# Tuning a minibinder against a Fis family transcriptional regulator

The target is a Fis family transcriptional regulator from Paraburkholderia, or possibly one domain of it. Its binding site is mostly helical, with leucines and alanines among charged and polar side chains.

Target sequence: MNGPKKLDAYRVGGAPLTKAMLLPPTPASARELSLRNHLAVAACRSGNGNRALLRELFAIACLSYFLREAGFAFGPDSLYAEVQGALERSVERCSTDEPWELDEPDGVALGRLVTIYDRQFSTAPMYVMDGAHKRLKRLSVGEWRFPWARRSPAPEQSVDPSAPAAPEQSDDPSGS

Starting minibinder, 63 residues: MTTREKIKEELKEMLERGEPISKDTLFLLAVVYKASAGYEEELRELMAEKIKIGKKKHGIKNL

This is the structural model for those sequences.
């Protein structure tokens, strides 16, 4: 009797950390998330993008990067730089009244990101996904800060010494 | 595989398995189909039925 319950869309409380937290999301949930994410790219490619969709794609990019750091690396390091450029250009265009579309290379890069995220989401255990989401919540909202971007000389030392510990270091400039 | 091909693949699999599609996803699908006449006829037909159900539940006005 292994595998999800018939009512997989509902969790009956009571069980603490379970085998479910050690598994990826259900295939049905993964398919719907994939559909939604690819539709977000398609909307932006067709002139129907908006700031909310760009925020979703930004969140996906950050989550994908954090999942990569957690060992779920299914794409090249250069992708995240391409995705950053695509999002930055789109955010600039969103500040005007004119409709905008993704340039062809930007649409391709965002499509590749979401395709890699599909694999990450379908293979990473739920507790790893939870960790990635917690890291996303710690980012500065509204500044479009990319966790892989060129480091400024603004290290953790600039924070209050009594602040909670930062996440473990990733292998920044050489790692990815 | 292109974004369009991925959308078609996922949607087809979900429909064959009878899996639910959220209202938010149906709304976004309607936006994409309205903006592009290039999607496959079979996908348009299947999604029109799902979108009609979503519109009734949401009271969504097509702007």
């Amino acid at each position: 009797m292994n595998g999800p319950k018939k009512l997989d869309a509902y969790r009956v409380g009571g069980a603490p950390l379970t085998k479910a937290m050690l598994l990826p999301p259900t295939p049905a949930s993964a398919r719907e998330l994939s559909l939604r994410n690819h539709l977000a790219v398609a909307a932006c490619r067709s002139g129907n993008g908006n700031r909310a969709l760009l925020r979703e794609l930004f969140a996906i990019a950050c989550l994908s990067y954090f999942l990569r750091e957690a060992g779920f690396a299914f794409g090249p390091d250069s992708l995240y730089a391409e995705v950053q450029g695509a999002l930055e250009r789109s955010v600039e265009r969103c500040s005007t009244d004119e409709p905008w579309e993704l340039d062809e290379p930007d649409g391709v890069a965002l499509g590749r990101l979401v395709t890699i995220y599909d694999r990450q989401f379908s293979t990473a255990p739920m507790y790893v996904m939870d960790g990635a989401h917690k890291r996303l919540k710690r980012l500065s909202v509204g500044e479009w800060r990319f966790p892989w971007a060129r480091r400024s000389p603004a290290p953790e030392q600039s924070v209050d010494p009594s602040a909670p510990a930062a996440p473990e270091q990733s292998d920044d400039p050489s790692g990815s | 595989m292109t974004t369009r091909e991925k959308i078609k693949e996922e949607l087809k699999e979900m429909l064959e398995r009878g899996e639910p599609i959220s209202k938010d996803t149906l709304f976004l699908l309607a936006v994409v189909y309205k903006a592009s006449a290039g999607y496959e006829e079979e996908l348009r037909e299947l999604m029109a039925e799902k979108i009609k159900i979503g519109k009734k539940k949401h009271g969504i006005k097509n702007l």

The binder lays two helices over target Leu35, His38 and Leu39, while the loop between them meets target Ala28, Arg31 and Glu32. All structures and binding changes here are computed, and none has been checked by experiment. Each step is compared with the current lead, initially the starting design.

## Step 1: I7W

With I7W, in the first helix, predicted binding is essentially unchanged. Binder Ile7 touches target Leu35, His38 and Leu39, while tryptophan keeps His38 and Leu39 but loses Leu35. The extra bulk seems tolerated without benefit, so isoleucine stays.

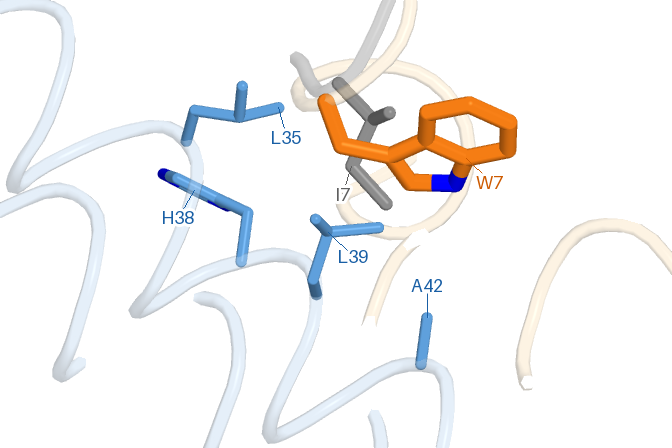
I7W beside target Leu35, His38, Leu39 and Ala42, with the old side chain gray, the new one orange and target residues blue. In every panel, a dashed line is a polar contact in that particular model; the text goes by what most predictions agree on, which may be fewer bonds.

## Step 2: L11I and D24T

Together, L11I and D24T are strongly disfavored by the calculation. Binder Leu11, in the first helix, rests on target Leu35, and binder Asp24, in the second, only grazes target Arg36. The variant cannot be placed reliably, and neither mutation can be blamed alone.

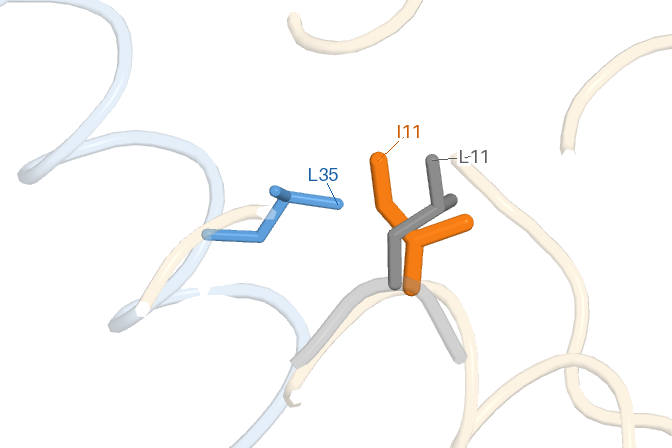
L11I next to target Leu35.

## Step 3: L28F

L28F, in the second helix, greatly reduces predicted binding. Binder Leu28 nestles against target Leu39 and Leu53. A rigid aromatic ring may be too bulky there, though no dependable model of the complex confirms this.

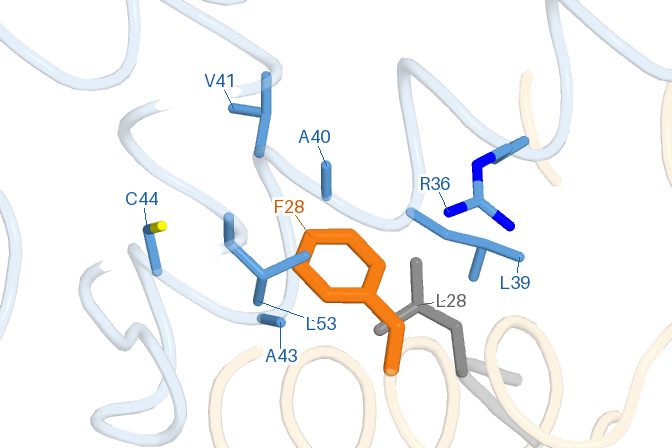
L28F overlaid on the earlier design's pose, near target Leu39, Ala40 and Leu53.

## Step 4: V31E

The second-helix mutation V31E is predicted to be deleterious. Binder Val31 lies against Asn48 in a target loop. A longer, charged side chain may suit that contact less well, but the variant's placement is uncertain.

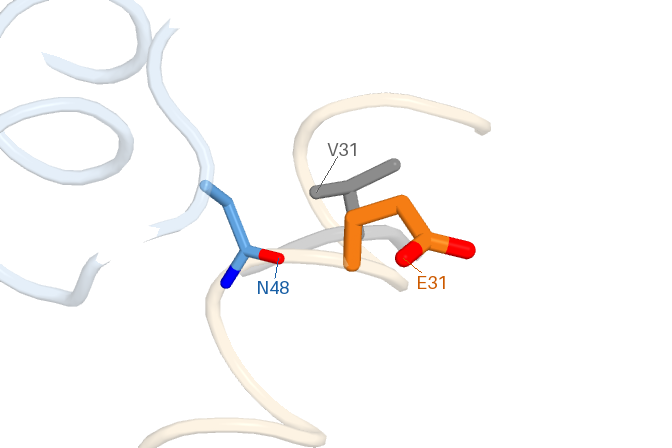
V31E beside target Asn48.

## Step 5: E19K

Predicted binding is sharply reduced by the loop mutation E19K. Binder Glu19 touches target Ala28 and forms a salt bridge with target Arg31. The new contacts are unresolved, but reversing the charge plausibly turns attraction into repulsion.

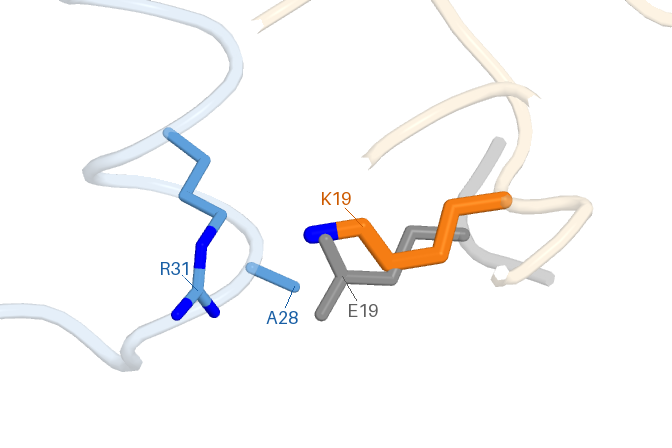
E19K with target Ala28 and Arg31.

## Step 6: K6M

K6M, in the first helix, improves predicted binding and gives a new current lead. Both lysine and methionine lean on target His38, so the contacts alone do not explain the gain. Methionine may cover the ring with similar flexibility while avoiding the cost of partly burying a charge.

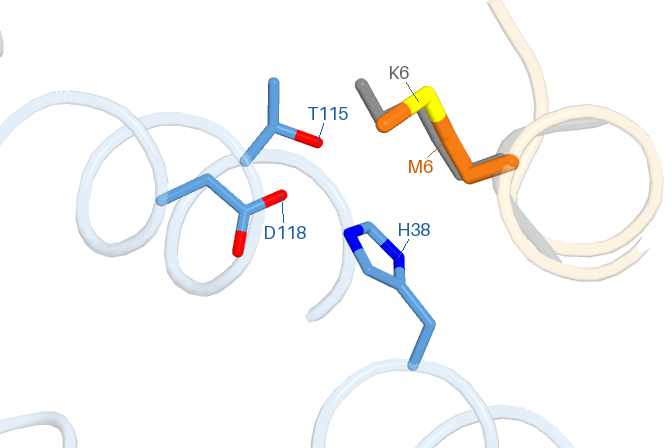
K6M near target His38, Thr115 and Asp118.

## Step 7: I7V and L29K

The pair I7V and L29K is predicted to be highly deleterious. Binder Ile7 and Leu29 converge on target Leu39 from separate helices. Shortening one and charging the other could spoil that hydrophobic cluster, although their effects are not separated and no trustworthy bound structure emerges.

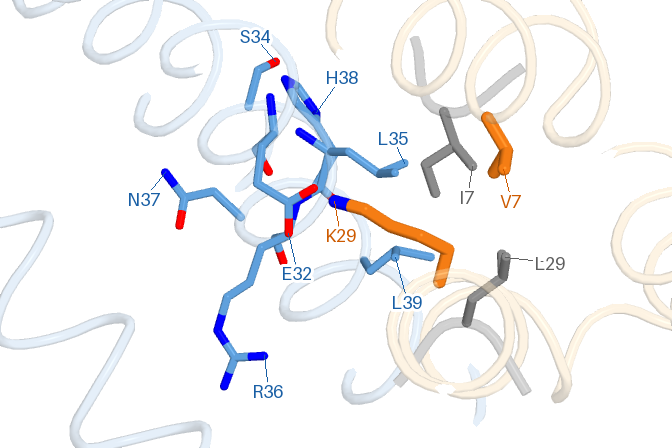
I7V and L29K superimposed on the earlier pose, with target Leu35, His38 and Leu39.

## Step 8: E10R and A37G

E10R and A37G together are favored by the calculation, and both join the current lead. In the first helix, binder Glu10 sits near the similarly negative target Asp118. Arginine makes a salt bridge there instead, keeping the hydrogen bond to target Ser34 and the packing against target Arg31, Ser34 and Leu35.

Binder loop position 37 has no persistent target contact before or after. The new charge pairing is thus the likelier explanation, but neither mutation is tested alone.

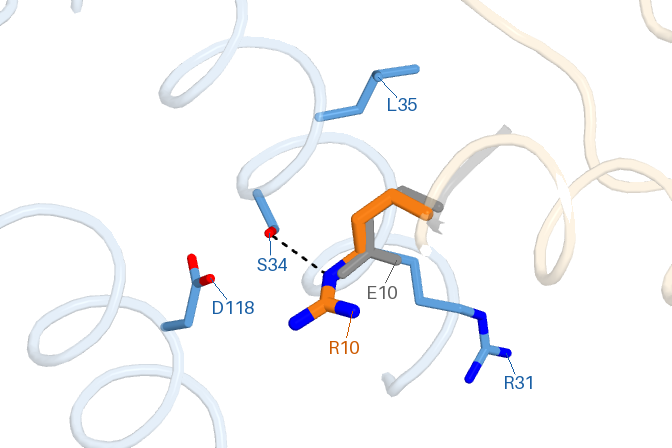
E10R among target Arg31, Ser34, Leu35 and Asp118.

## Step 9: R10Y

R10Y leaves predicted binding much reduced. Tyrosine still touches target Arg31 and Leu35 but gives up the Ser34 hydrogen bond and Asp118 salt bridge. Binder Thr3 and Met6 also lose target His38, suggesting that arginine helps seat the first helix.

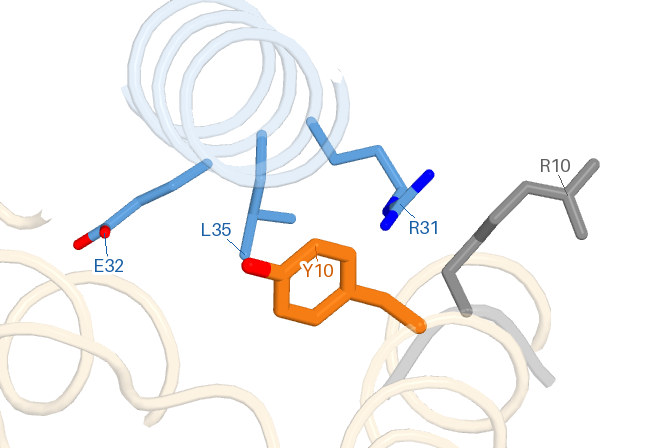
R10Y near target Arg31, Glu32 and Leu35, with the old binder overlaid on the new pose.

## Step 10: S22F

The loop mutation S22F is predicted to be highly beneficial and is carried forward. Binder Ser22 hydrogen-bonds to target Glu32 through both backbone and side chain. Phenylalanine keeps the backbone bond and trades the other for packing against Glu32, which binder Thr25 now also presses against.

Glutamate has a nonpolar stem beneath its charged tip, and covering it may be worth more than an exposed hydrogen bond that competes with water.

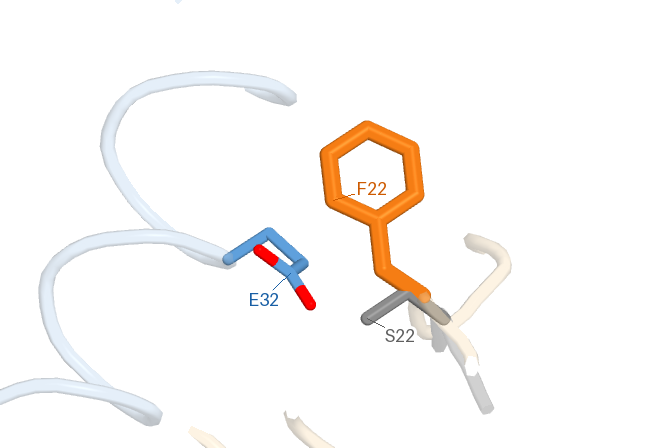
S22F beside target Glu32.

## Step 11: E19W

The calculation strongly disfavors E19W. Tryptophan spreads over target Pro27, Ala28 and Arg31 but cannot keep the salt bridge to Arg31. Binder Glu13 pairs with that arginine instead, while binder Arg17 loses touch with it. Apparently neither broader packing nor the substitute bridge replaces the loop's own charge.

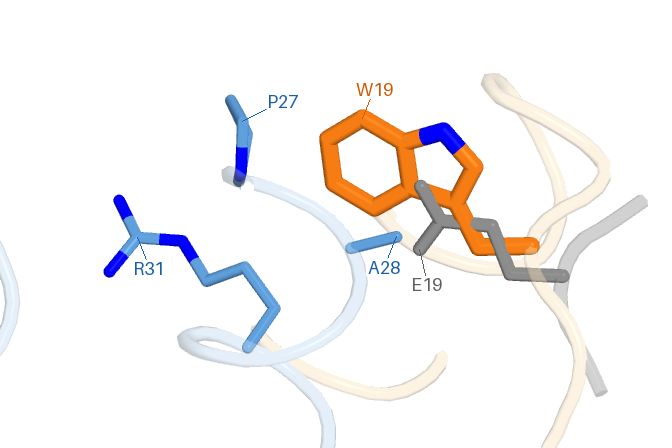
E19W with target Pro27, Ala28 and Arg31.

## Step 12: T25V

With T25V, in the second helix, predicted binding is greatly reduced. Valine resembles threonine in shape and still meets target Leu35 and Arg36, but loses the hydrogen bond and packing with target Glu32. Binder Phe22 loses its backbone bond to Glu32 too, so the threonine hydroxyl probably helps organize this corner.

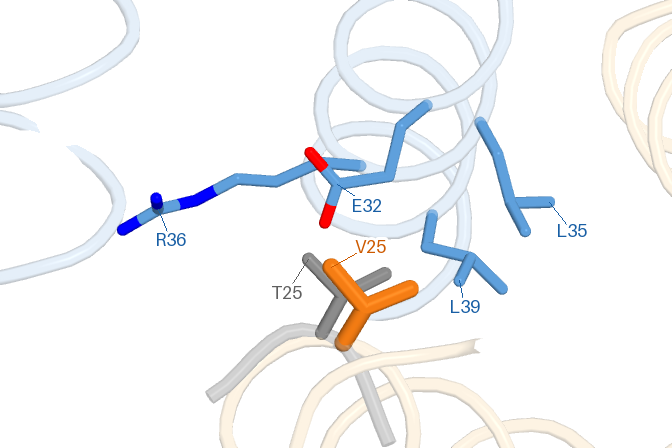
T25V among target Glu32, Leu35, Arg36 and Leu39.

## Step 13: M6Y

M6Y is predicted to be strongly deleterious. Like methionine, tyrosine contacts target His38. Elsewhere, binder Thr3 loses target Val41, and binder Asp24 gains a backbone hydrogen bond to target Arg36. The ring may nudge the binder aside, but these changes hardly explain so large a drop.

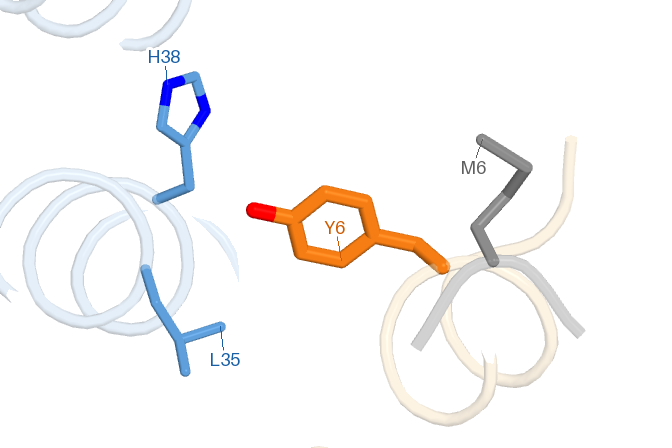
M6Y near target Leu35 and His38, with the old binder superimposed on the new pose.

## Step 14: L28M

L28M is heavily disfavored by the calculation. In the current lead, binder Leu28 touches target Leu39, Ala40 and Leu53, whereas methionine misses Leu53. Taken with L28F, this suggests that leucine's branched shape matters beyond its hydrophobicity.

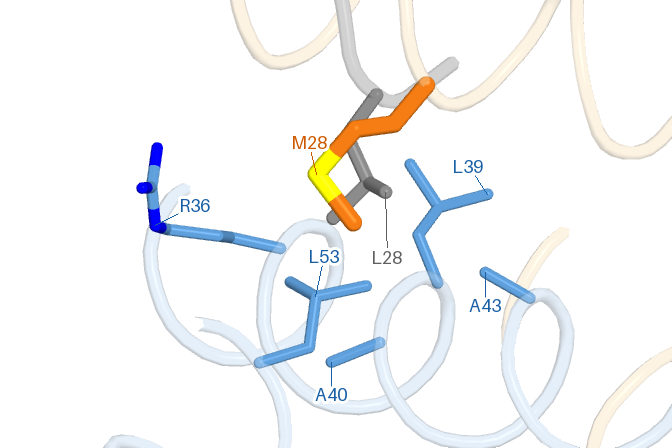
L28M near target Leu39, Ala40 and Leu53.

## Step 15: E19L and A35Q

Combining E19L with A35Q cuts predicted binding steeply. Binder Leu19 retains target Ala28 but loses the bridge to target Arg31, which again pairs with binder Glu13. In the second helix, binder Gln35 rests on target Asn48, which alanine only brushed. The missing negative charge fits the other results at position 19, though A35Q may contribute.

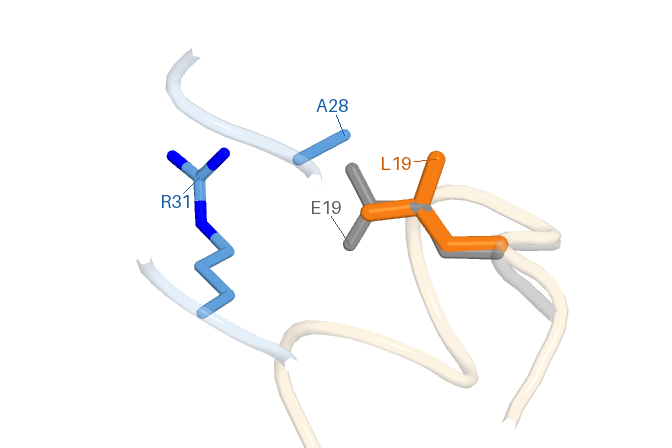
E19L beside target Ala28 and Arg31.

## Step 16: I21H and T25W

I21H plus T25W is predicted to be very deleterious. Binder Ile21, in the loop, just skims target Glu32 and Leu35, while binder Thr25 hydrogen-bonds to Glu32. Tryptophan removes that hydroxyl and may crowd the site, but with paired mutations and no reliable placement, the cause stays open.

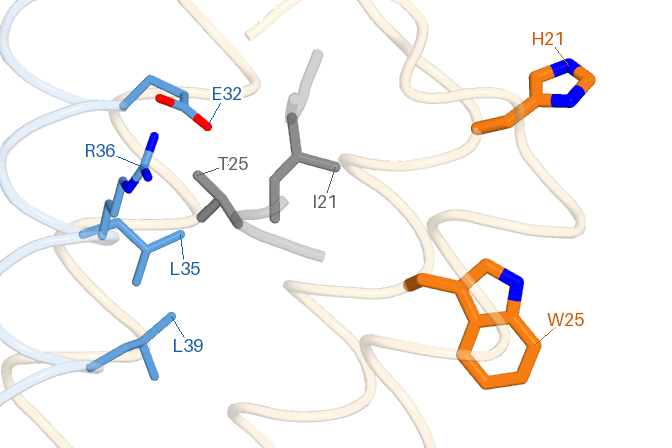
T25W and I21H overlaid on the earlier pose, with target Glu32, Leu35, Arg36 and Leu39.

## Step 17: M6L and R10Q

Predicted binding is greatly reduced by M6L with R10Q. Binder Leu6 lets go of target His38, and binder Gln10 keeps only target Leu35, losing the bonds to Ser34 and Asp118. Binder Thr3 also comes away, while binder His58 and Ile60 now reach the target. This suggests a shifted binding mode, attributable to neither mutation alone.

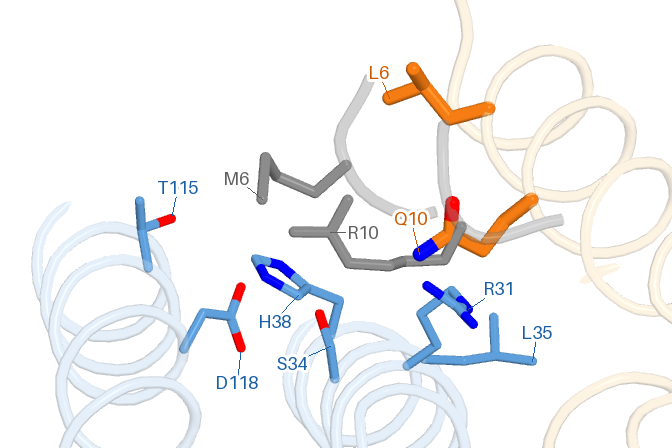
R10Q and M6L near target Ser34, Leu35, His38 and Asp118.

## The resulting design

The best design carries K6M, E10R, S22F and A37G. Its predicted binding is greatly improved over the start, and its interface is modelled with confidence.

Final sequence: MTTREMIKERLKEMLERGEPIFKDTLFLLAVVYKASGGYEEELRELMAEKIKIGKKKHGIKNL

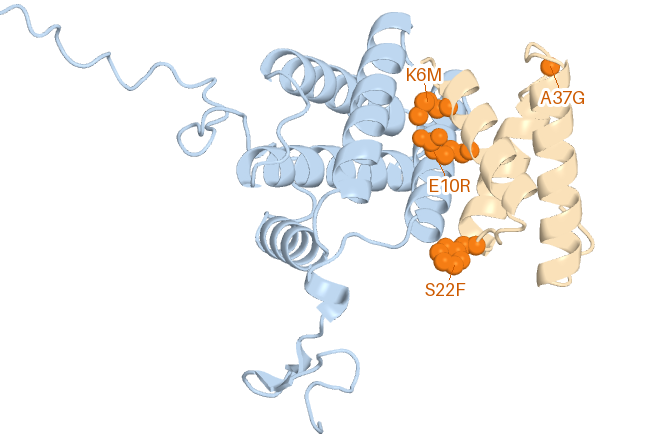
The final complex, with the target pale blue, the binder pale orange and side chains that differ from the start as orange spheres.

## What this target wants from a binder

The predictions favor a closely fitted hydrophobic core. Binder Leu11 and Met14 cover target Leu35, while binder Ile7, Leu28, Leu29 and Val32 surround target Leu39. Among the residues tried, leucine suits binder position 28 best, and methionine suits position 6, against target His38.

Around that core, they favor specific polar partners: binder Arg10 for target Asp118 and Ser34, binder Glu19 for target Arg31, and the binder Thr25 hydroxyl for target Glu32. Binder Phe22 adds aromatic packing on that same glutamate.

The calculations argue against removing those polar anchors, putting charges at binder position 31 or possibly 29, and placing aromatic rings at positions 6 or 28. Extra bulk is favored only locally: it is predicted to help at position 22, be neutral at 7, and make a poor substitute for the salt bridge at 19.